# Fitting an antibody to the core-binding domain of XerC

This site asks a binder to cover greasy helical surfaces while also satisfying the arginines, lysines and histidines around them. The target is the core-binding domain of the tyrosine recombinase XerC from Natranaerobius thermophilus, and the binder is an antibody Fv.

Target: MRNELLDFLEFLKGEKNLSHYTVDNYYKDLTQAENFFNEQFELYQWDEVTHKHIRHFLAYLKDKNYEKSTTARKLSAIRSLFKFLT

Starting Fv: VH: QVQLPESGPRLVKPSETLSLTCSVSGESISDRLQSWTWIRQHPGKGLEWIGNIYANGRTDYSPSLKTRLTISIDTSKNQFYLRLNSATAADTAVYYCARSSIEVSDDDVDVRGMDVWGQGTTVTVSS VL: DIVMTQSPLSLPVTPGEPASISCRSSQSFVKSYGINLLDWYLQKPGQSPQLLIYLLSNRYSGVPDRFSGSGSGTYFTLKISRVEAEDVGVYYCMQDTVSPDTFGQGTKVEIK

Here is the predicted structure of the unmutated complex.
């Protein structure tokens, strides 16, 4: 999971030329998701992450009282990572 | 508007393979945020989950069917499939395909269960 | 496997009165973060199932506010505050947290 995440961040910096603030937000959001999937479901590869795991992650974020816009940003980061890994 | 028509033979002989197709329209099946599901309903009975498939080809199968079951996906045809080998009369049912979705906008996420269902197709396993 | 047990299996109702359907799981399916992911479906006569409630208590788009879901642990409830004739059909609870995904056996709601 970690290597794929780091490869994606290098892609965002180099190919997309995104600001360090934007890349930092991707890093924080995707690291939180990675930790959740590893701790709750023992997932070690992004390929193992399914719709069900994401449903649980979004329920977890709601339980932590994250705002809907913040939750949407975190999920959009996951969607962008999935597109990169395709 | 997303639609999920099921298709395939309505009559299957015992020991033969039950094969169904779910054709997805109005949405690309290649989005990894979605889940694609087969469900069946025996005559006069409740709903039974068969299995899920995802855009990357990963599957989850009902343990009671797993040894006879294959679910596959073809993203280029926007279809997913059910194969159930060694059919018996106990496999007579209405078969549904369904989609579970996560919808994302700039300021909201909507995490749904199975929000789109096919109309169902009746399969009879009879000699 | 988690067995989802619904009660009652048959629920004759008078229009305008409340109805309540329970769903019990054979074991907890809550992860360490404490959230139950339970969905409710309605199958009207001659129709495919339709989503009513997702993630325990959220009404799906177009579902009237007379429907509400609640519960915790191993006990969950769907309530209809005032039953209407269009509410007839079979109601199913469903969990998809612990593989395999499992439905309750259904509760048939009909006008008496």
């Amino acid at each position: 999971m970690r290597n794929e995440l780091l490869d994606f961040l290098e892609f965002l910096k180099g190919e997309k030329n995104l600001s360090h603030y934007t890349v930092d937000n991707y890093y924080k959001d995707l690291t939180q998701a990675e930790n959740f999937f590893n701790e709750q479901f023992e997932l070690y590869q992004w390929d193992e992450v399914t719709h069900k795991h994401i449903r649980h992650f979004l329920a977890y974020l709601k339980d932590k009282n994250y705002e809907k816009s913040t939750t949407a940003r975190k999920l959009s980061a996951i969607r962008s990572l999935f597109k990169f890994l395709t | 508007q997303v639609q999920l028509p099921e298709s395939g033979p309505r009559l299957v002989k015992p020991s033969e393979t039950l094969s169904l197709t779910c054709s997805v329209s109005g949405e690309s099946i290649s989005d990894r945020l979605q889940s694609w599901t087969w469900i069946r309903q025996h005559p006069g009975k409740g709903l039974e989950w068969i299995g899920n498939i995802y855009a990357n080809g990963r599957t989850d199968y009902s343990p009671s069917l797993k040894t006879r079951l294959t679910i596959s996906i073809d993203t280029s045809k926007n279809q997913f499939y059910l194969r159930l080998n060694s059919a018996t009369a106990a496999d007579t049912a209405v078969y549904y395909c369904a989609r579970s979705s996560i919808e994302v906008s700039d300021d909201d996420v909507d995490v749904r269960g199975m929000d789109v269902w096919g109309q169902g197709t009746t399969v009879t396993v009879s000699s | 496997d988690i067995v989802m047990t619904q009660s009652p299996l048959s629920l004759p109702v008078t229009p305008g009165e409340p109805a309540s359907i329970s769903c019990r799981s054979s074991q907890s399916f809550v992860k360490s973060y404490g959230i139950n992911l339970l969905d409710w479906y309605l199958q009207k006569p001659g129709q495919s199932p339709q989503l009513l409630i997702y993630l325990l208590s959220n009404r799906y788009s177009g579902v009237p506010d007379r429907f509400s879901g609640s519960g915790s642990g191993t006990y969950f409830t769907l309530k209809i505050s005032r039953v209407e004739a269009e509410d007839v059909g079979v109601y199913y609870c469903m969990q998809d947290t612990v593989s395999p995904d499992t439905f309750g056996q259904g509760t048939k709601v009909e006008i008496k």

All structures and outcomes here are computed predictions, not measurements. Numbering runs sequentially along each chain. Antibody residues are marked heavy-chain or light-chain; the others belong to the target. Each step edits the parent sequence, the best design so far.

## 1. Heavy-chain D108S + light-chain T97G

The aspartate grazes target K68 and A72, while the threonine packs against and hydrogen-bonds to H56. What happens when both shrink?

Predicted affinity barely moves, so the parent sequence stays. Serine grazes the same residues, and glycine bonds to H56 through its backbone, perhaps replacing the lost hydroxyl.

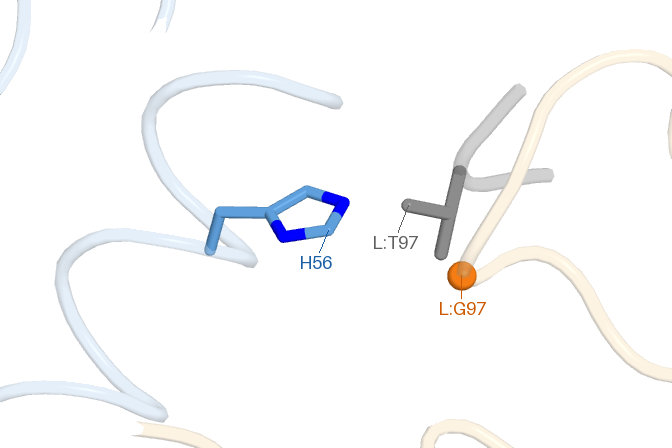
Light-chain T97G beside H56, with the old side chain gray, the new residue orange and the target blue. Dashes in these pictures mark polar contacts in a single prediction; the text goes by what most predictions agree on, which may be fewer bonds.

## 2. Heavy-chain Y54R + N56G

In CDR-H2, the tyrosine rests on target T50 and H51, and the asparagine hydrogen-bonds to D47. How do arginine and glycine compare?

Predicted binding is about the same, and neither edit is kept. Glycine loses contact, but arginine forms a salt bridge with D47 and bonds to the backbone of D47 and V49, plausibly compensating.

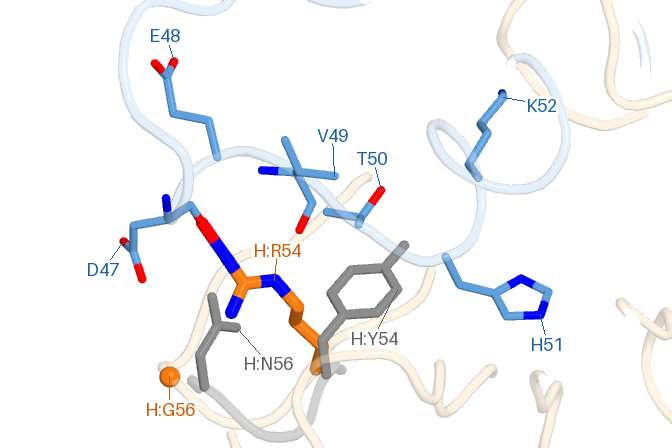
Heavy-chain Y54R + N56G near target D47, V49, T50 and H51.

## 3. Heavy-chain V109A

This CDR-H3 valine packs against target T71, A72 and L75. Does its bulk matter?

Predicted affinity holds level, and valine stays. Alanine reaches the same residues, so one methyl group seems sufficient.

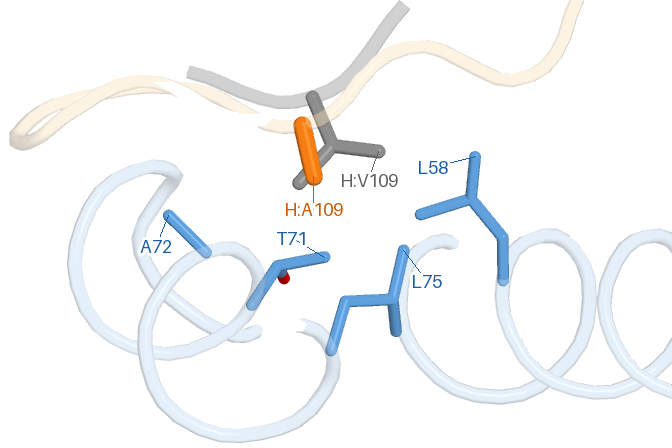
Heavy-chain V109A beside target T71, A72 and L75.

## 4. Light-chain D101E

The aspartate in CDR-L3 forms a salt bridge with target K52. What does a longer acid do?

It leaves predicted affinity essentially unchanged and is not adopted. Glutamate makes the same bridge, which the flexible lysine can probably accommodate at either length.

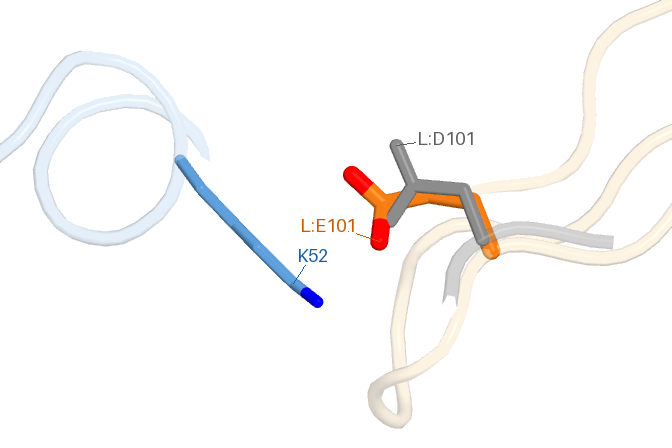
Light-chain D101E beside target K52.

## 5. Heavy-chain D31N

This CDR-H1 aspartate pairs with target R79. What follows from removing its charge?

Predicted binding changes little, and the parent sequence stands. Asparagine makes no steady contact, suggesting that the bridge contributes little or that shifts elsewhere offset its loss.

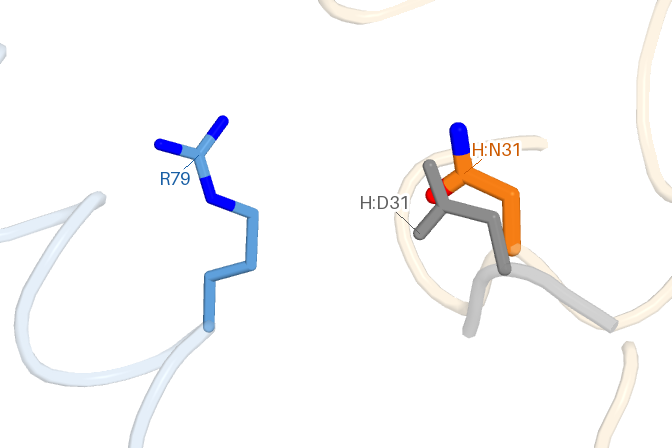
Heavy-chain D31N near target R79.

## 6. Heavy-chain Y54R + light-chain D96S

The tyrosine lies against target T50 and H51, and the aspartate forms a salt bridge with R55. How does this pair of edits fare?

Predicted affinity falls, and both are dropped. Arginine now packs only on T50, without the D47 bridge of step 2, and serine offers R55 just a hydrogen bond. Lost charge pairing at R55 is a likely cause, though neither edit is isolated.

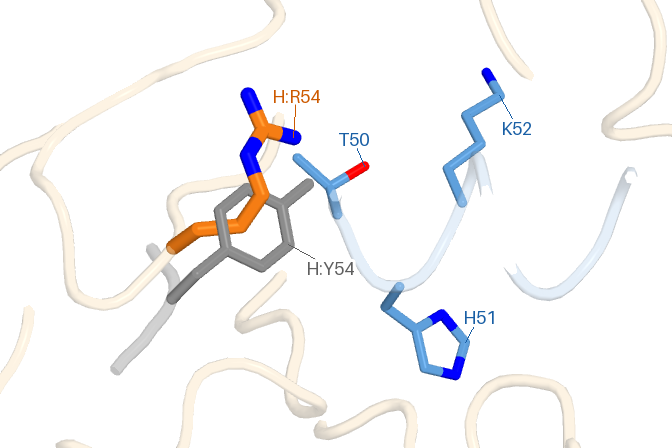
Heavy-chain Y54R near target T50, H51 and K52.

## 7. Light-chain D96E

What if that same aspartate, paired with target R55, becomes glutamate?

Predicted affinity stays close to that of the parent sequence, which is retained. Glutamate preserves the bridge, packs against R55 and adds a backbone-mediated hydrogen bond with K52. Charge may matter more than length here.

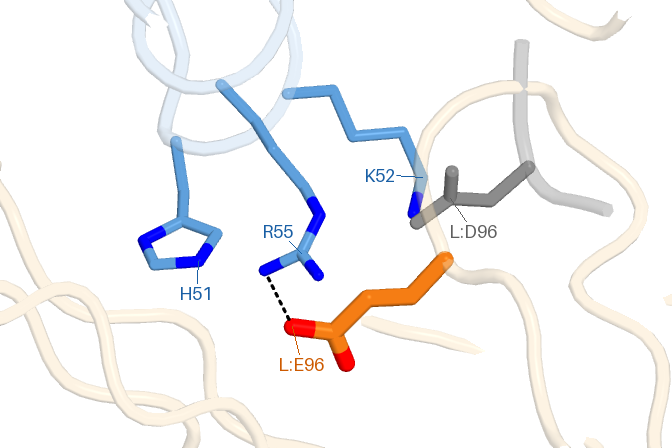
Light-chain D96E beside target K52 and R55.

## 8. Heavy-chain I102F + light-chain V98K

The CDR-H3 isoleucine sits against target H51, I54, L58 and L75, whereas the valine has no steady contact. What do an aromatic ring and a new charge bring?

Together they are predicted to improve binding, and both enter the parent sequence. Phenylalanine packs on I54, L75 and R79, with a backbone hydrogen bond to R79; lysine makes no steady contact. The ring plausibly suits this greasy patch, but this step cannot separate the edits.

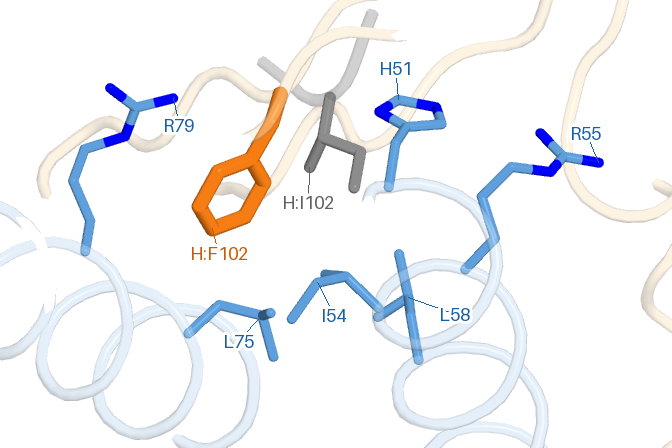
Heavy-chain I102F among target H51, I54, L58, L75 and R79.

## 9. Heavy-chain Y54M + light-chain L37N

The tyrosine now packs on target T50, and the leucine on R55, H56 and A59. How do methionine and asparagine serve instead?

Predicted affinity is roughly unchanged, so neither is carried forward. Methionine covers T50 and H51, while asparagine packs against and hydrogen-bonds to H56, possibly making up for its narrower contact.

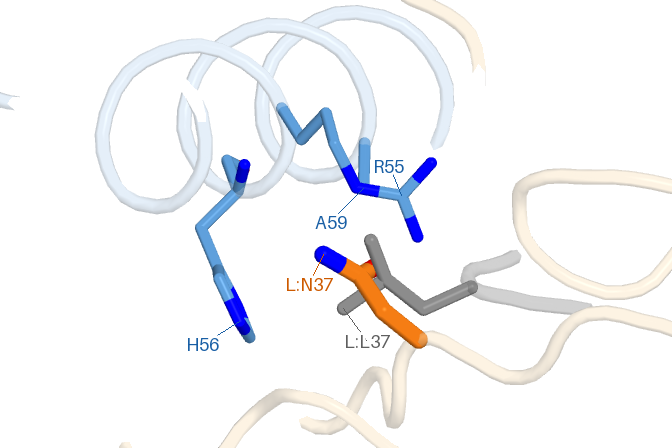
Light-chain L37N near target R55, H56 and A59.

## 10. Heavy-chain V111I

This CDR-H3 valine touches target H51, I54, R55 and L58. What does one more carbon do?

Predicted binding is much the same, and valine remains. Isoleucine keeps those contacts, reaches L75 and gains a backbone hydrogen bond with R55. The site apparently has room for it without rewarding it.

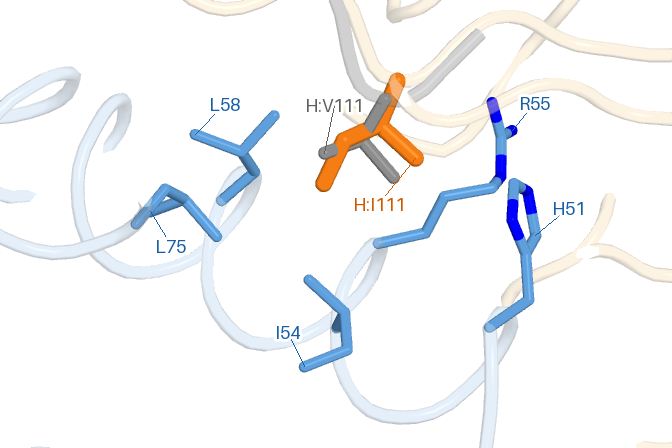
Heavy-chain V111I among target H51, I54, R55, L58 and L75.

## 11. Light-chain L55F

In CDR-L2, this leucine packs on target R55 and L58 and bonds to K62 through its backbone. Does a ring change matters?

Predicted affinity holds steady, and the edit is set aside. Phenylalanine reproduces these contacts, so either hydrophobic side chain seems adequate.

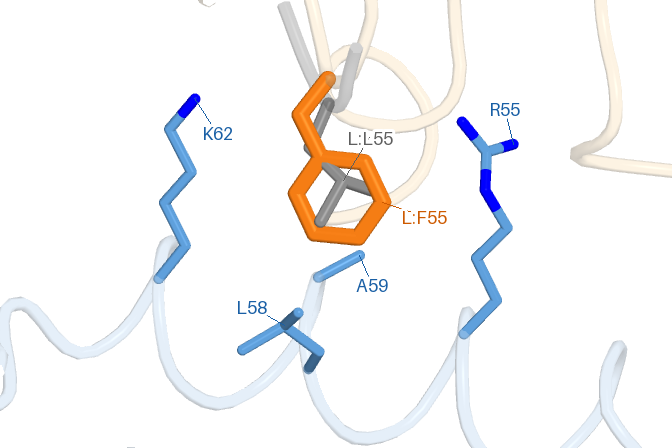
Light-chain L55F beside target R55, L58 and K62.

## 12. Heavy-chain L33F + D60P

The leucine packs on target R79 and F82, and the aspartate pairs with K52. What comes of introducing phenylalanine and proline?

The pair is predicted to impair binding and is discarded. Phenylalanine additionally reaches I54 and I78, but proline loses the salt bridge, and heavy-chain F102 stops packing on R79. Crowding between the rings, the lost charge or proline's backbone constraint could each be responsible.

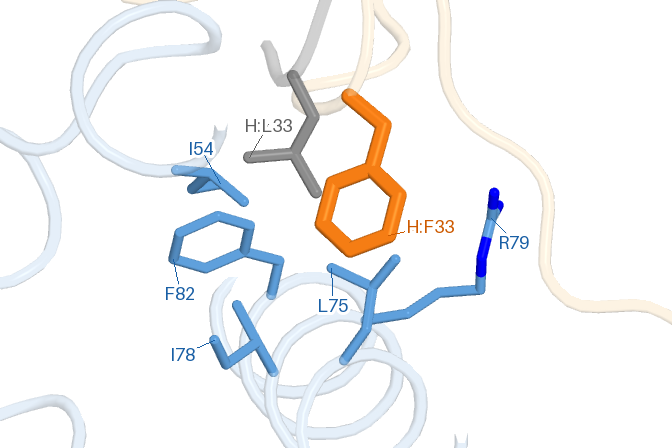
Heavy-chain L33F among target I54, I78, R79 and F82.

## 13. Heavy-chain S100L + V111Q

The serine only brushes target H51, while the valine packs on H51, I54, R55 and L58. What if the first turns greasy and the second polar?

Predicted affinity decreases, and the parent sequence stands. Leucine packs on H51, but glutamine retains only L58. Since isoleucine is tolerated in step 10, an amide may be poorly suited to this hydrophobic spot, although the leucine could also contribute.

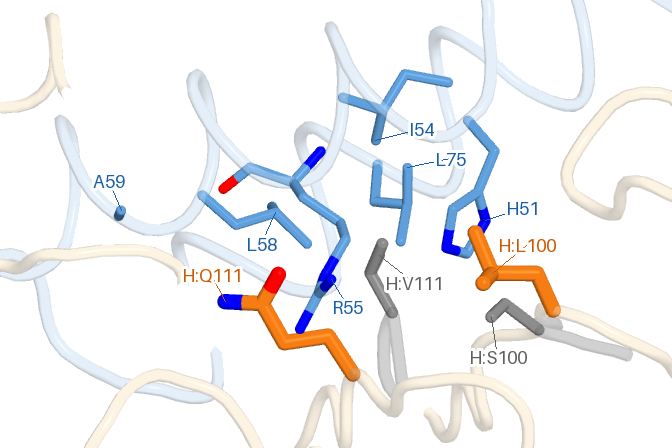
Heavy-chain S100L + V111Q near target H51, I54, R55 and L58.

## 14. Light-chain T97G

In the current parent sequence, this threonine makes only faint contact with target H56. What does glycine do on its own?

Predicted affinity rises, and the edit is carried forward. Glycine touches H56 just as faintly, so contacts do not explain the gain; backbone freedom might. Its neutral showing in step 1 comes with another edit and an earlier parent sequence.

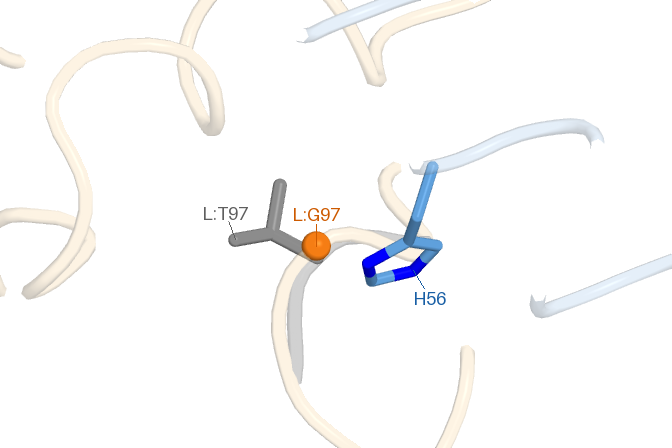
Light-chain T97G near target H56.

## 15. Heavy-chain R58S + V109P

The arginine grazes target E48 and T50, and the valine packs on A72 and L75. How do serine and proline perform?

They are predicted to impair binding and are not kept. Serine grazes only T50, while proline packs on T71, A72 and L75. The contacts give no clear cause: proline may strain CDR-H3, or the positive charge near E48 may be missed.

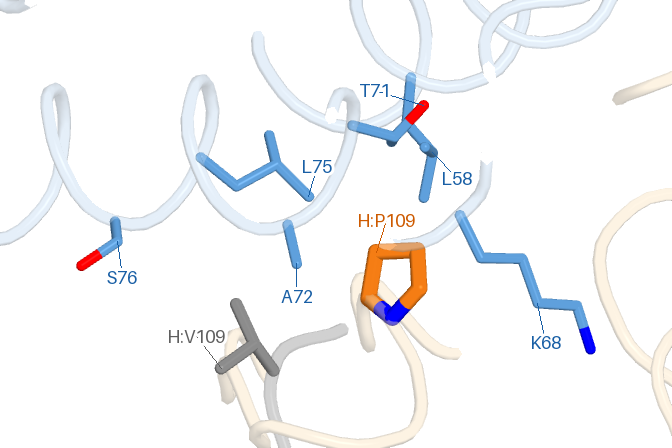
Heavy-chain V109P beside target T71, A72 and L75.

## 16. Heavy-chain V109A

With the valine still on target A72 and L75, how does alanine fare in this later background?

Predicted affinity is again about level, leaving valine in place. Alanine keeps both contacts, which suggests that bulk is unimportant here.

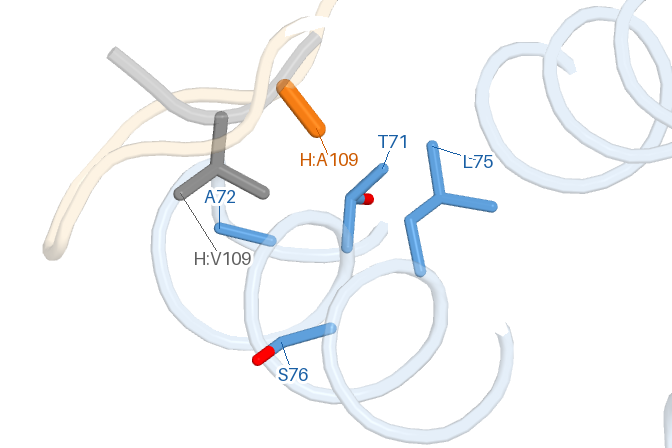
Heavy-chain V109A beside target A72 and L75.

## 17. Heavy-chain Q34V

This CDR-H1 glutamine lightly touches target H51 and R79. What does a shorter, branched residue do?

Predicted affinity falls, so glutamine stays. Valine grazes only H51, and neighbouring heavy-chain L33 loses its backbone hydrogen bond to H51. That bond also vanishes without penalty in step 2, so a broader change in loop shape may be involved.

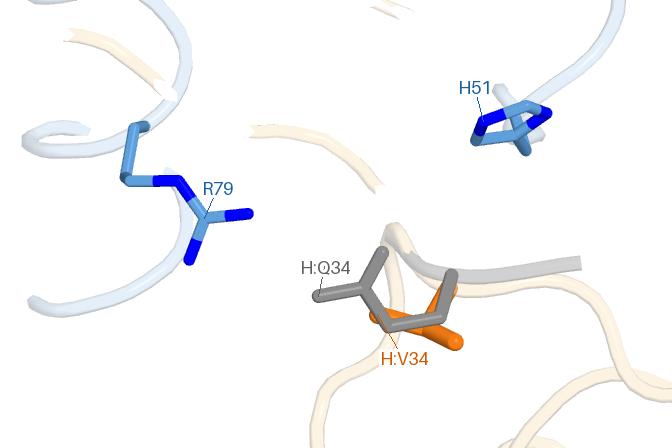
Heavy-chain Q34V near target H51 and R79.

## 18. Heavy-chain F102I

The phenylalanine packs on target I54, L75, I78 and R79, with a backbone hydrogen bond to R79. What happens when the original isoleucine returns?

Predicted affinity decreases, and phenylalanine is retained. Isoleucine touches H51, I54 and L58, giving up L75, I78 and R79. This isolated edit supports crediting the ring in step 8, probably for spanning the hydrophobic patch.

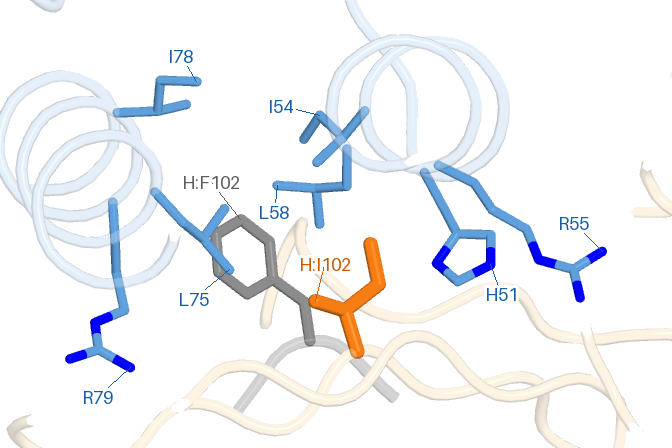
Heavy-chain F102I among target H51, I54, L58, L75, I78 and R79.

## What the target wants

The best design comes from step 14 and carries heavy-chain I102F with light-chain V98K + T97G. It has a confidently modelled interface and is predicted to bind better than the starting Fv.

Final Fv: VH: QVQLPESGPRLVKPSETLSLTCSVSGESISDRLQSWTWIRQHPGKGLEWIGNIYANGRTDYSPSLKTRLTISIDTSKNQFYLRLNSATAADTAVYYCARSSFEVSDDDVDVRGMDVWGQGTTVTVSS VL: DIVMTQSPLSLPVTPGEPASISCRSSQSFVKSYGINLLDWYLQKPGQSPQLLIYLLSNRYSGVPDRFSGSGSGTYFTLKISRVEAEDVGVYYCMQDGKSPDTFGQGTKVEIK

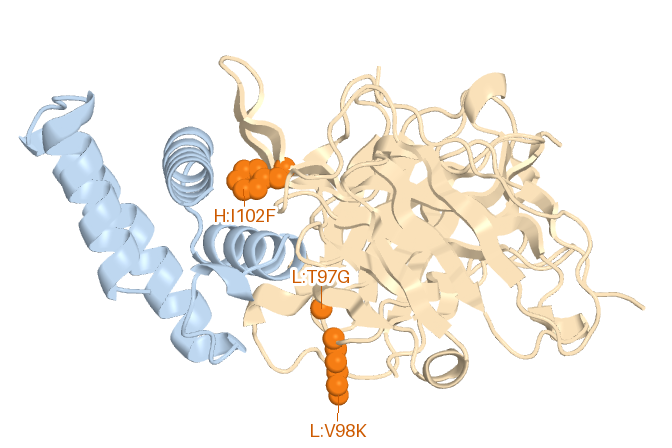
The final complex, with the target pale blue, the binder pale orange and side chains that differ from the start as orange spheres.

The predictions favor a hydrophobic centre: phenylalanine at heavy-chain 102 against target I54, L75, I78 and R79, flanked by heavy-chain L33 on F82 and valine or isoleucine at heavy-chain 111 on R55 and L58. Valine or alanine suffices at heavy-chain 109.

Around that centre, they support an acid of either length at light-chain 96 for target R55 and at light-chain 101 for K52, while the charge at heavy-chain 31 appears dispensable. They favor glycine at light-chain 97 and glutamine over valine at heavy-chain 34. The contribution of light-chain K98 remains unresolved.

Caution is warranted with serine at light-chain 96, glutamine at heavy-chain 111, a second ring at heavy-chain 33 and proline at heavy-chain 60 or 109, although each lowers predicted affinity as part of a pair and is never tested alone. Extra contacts by themselves are no guarantee of better predicted binding.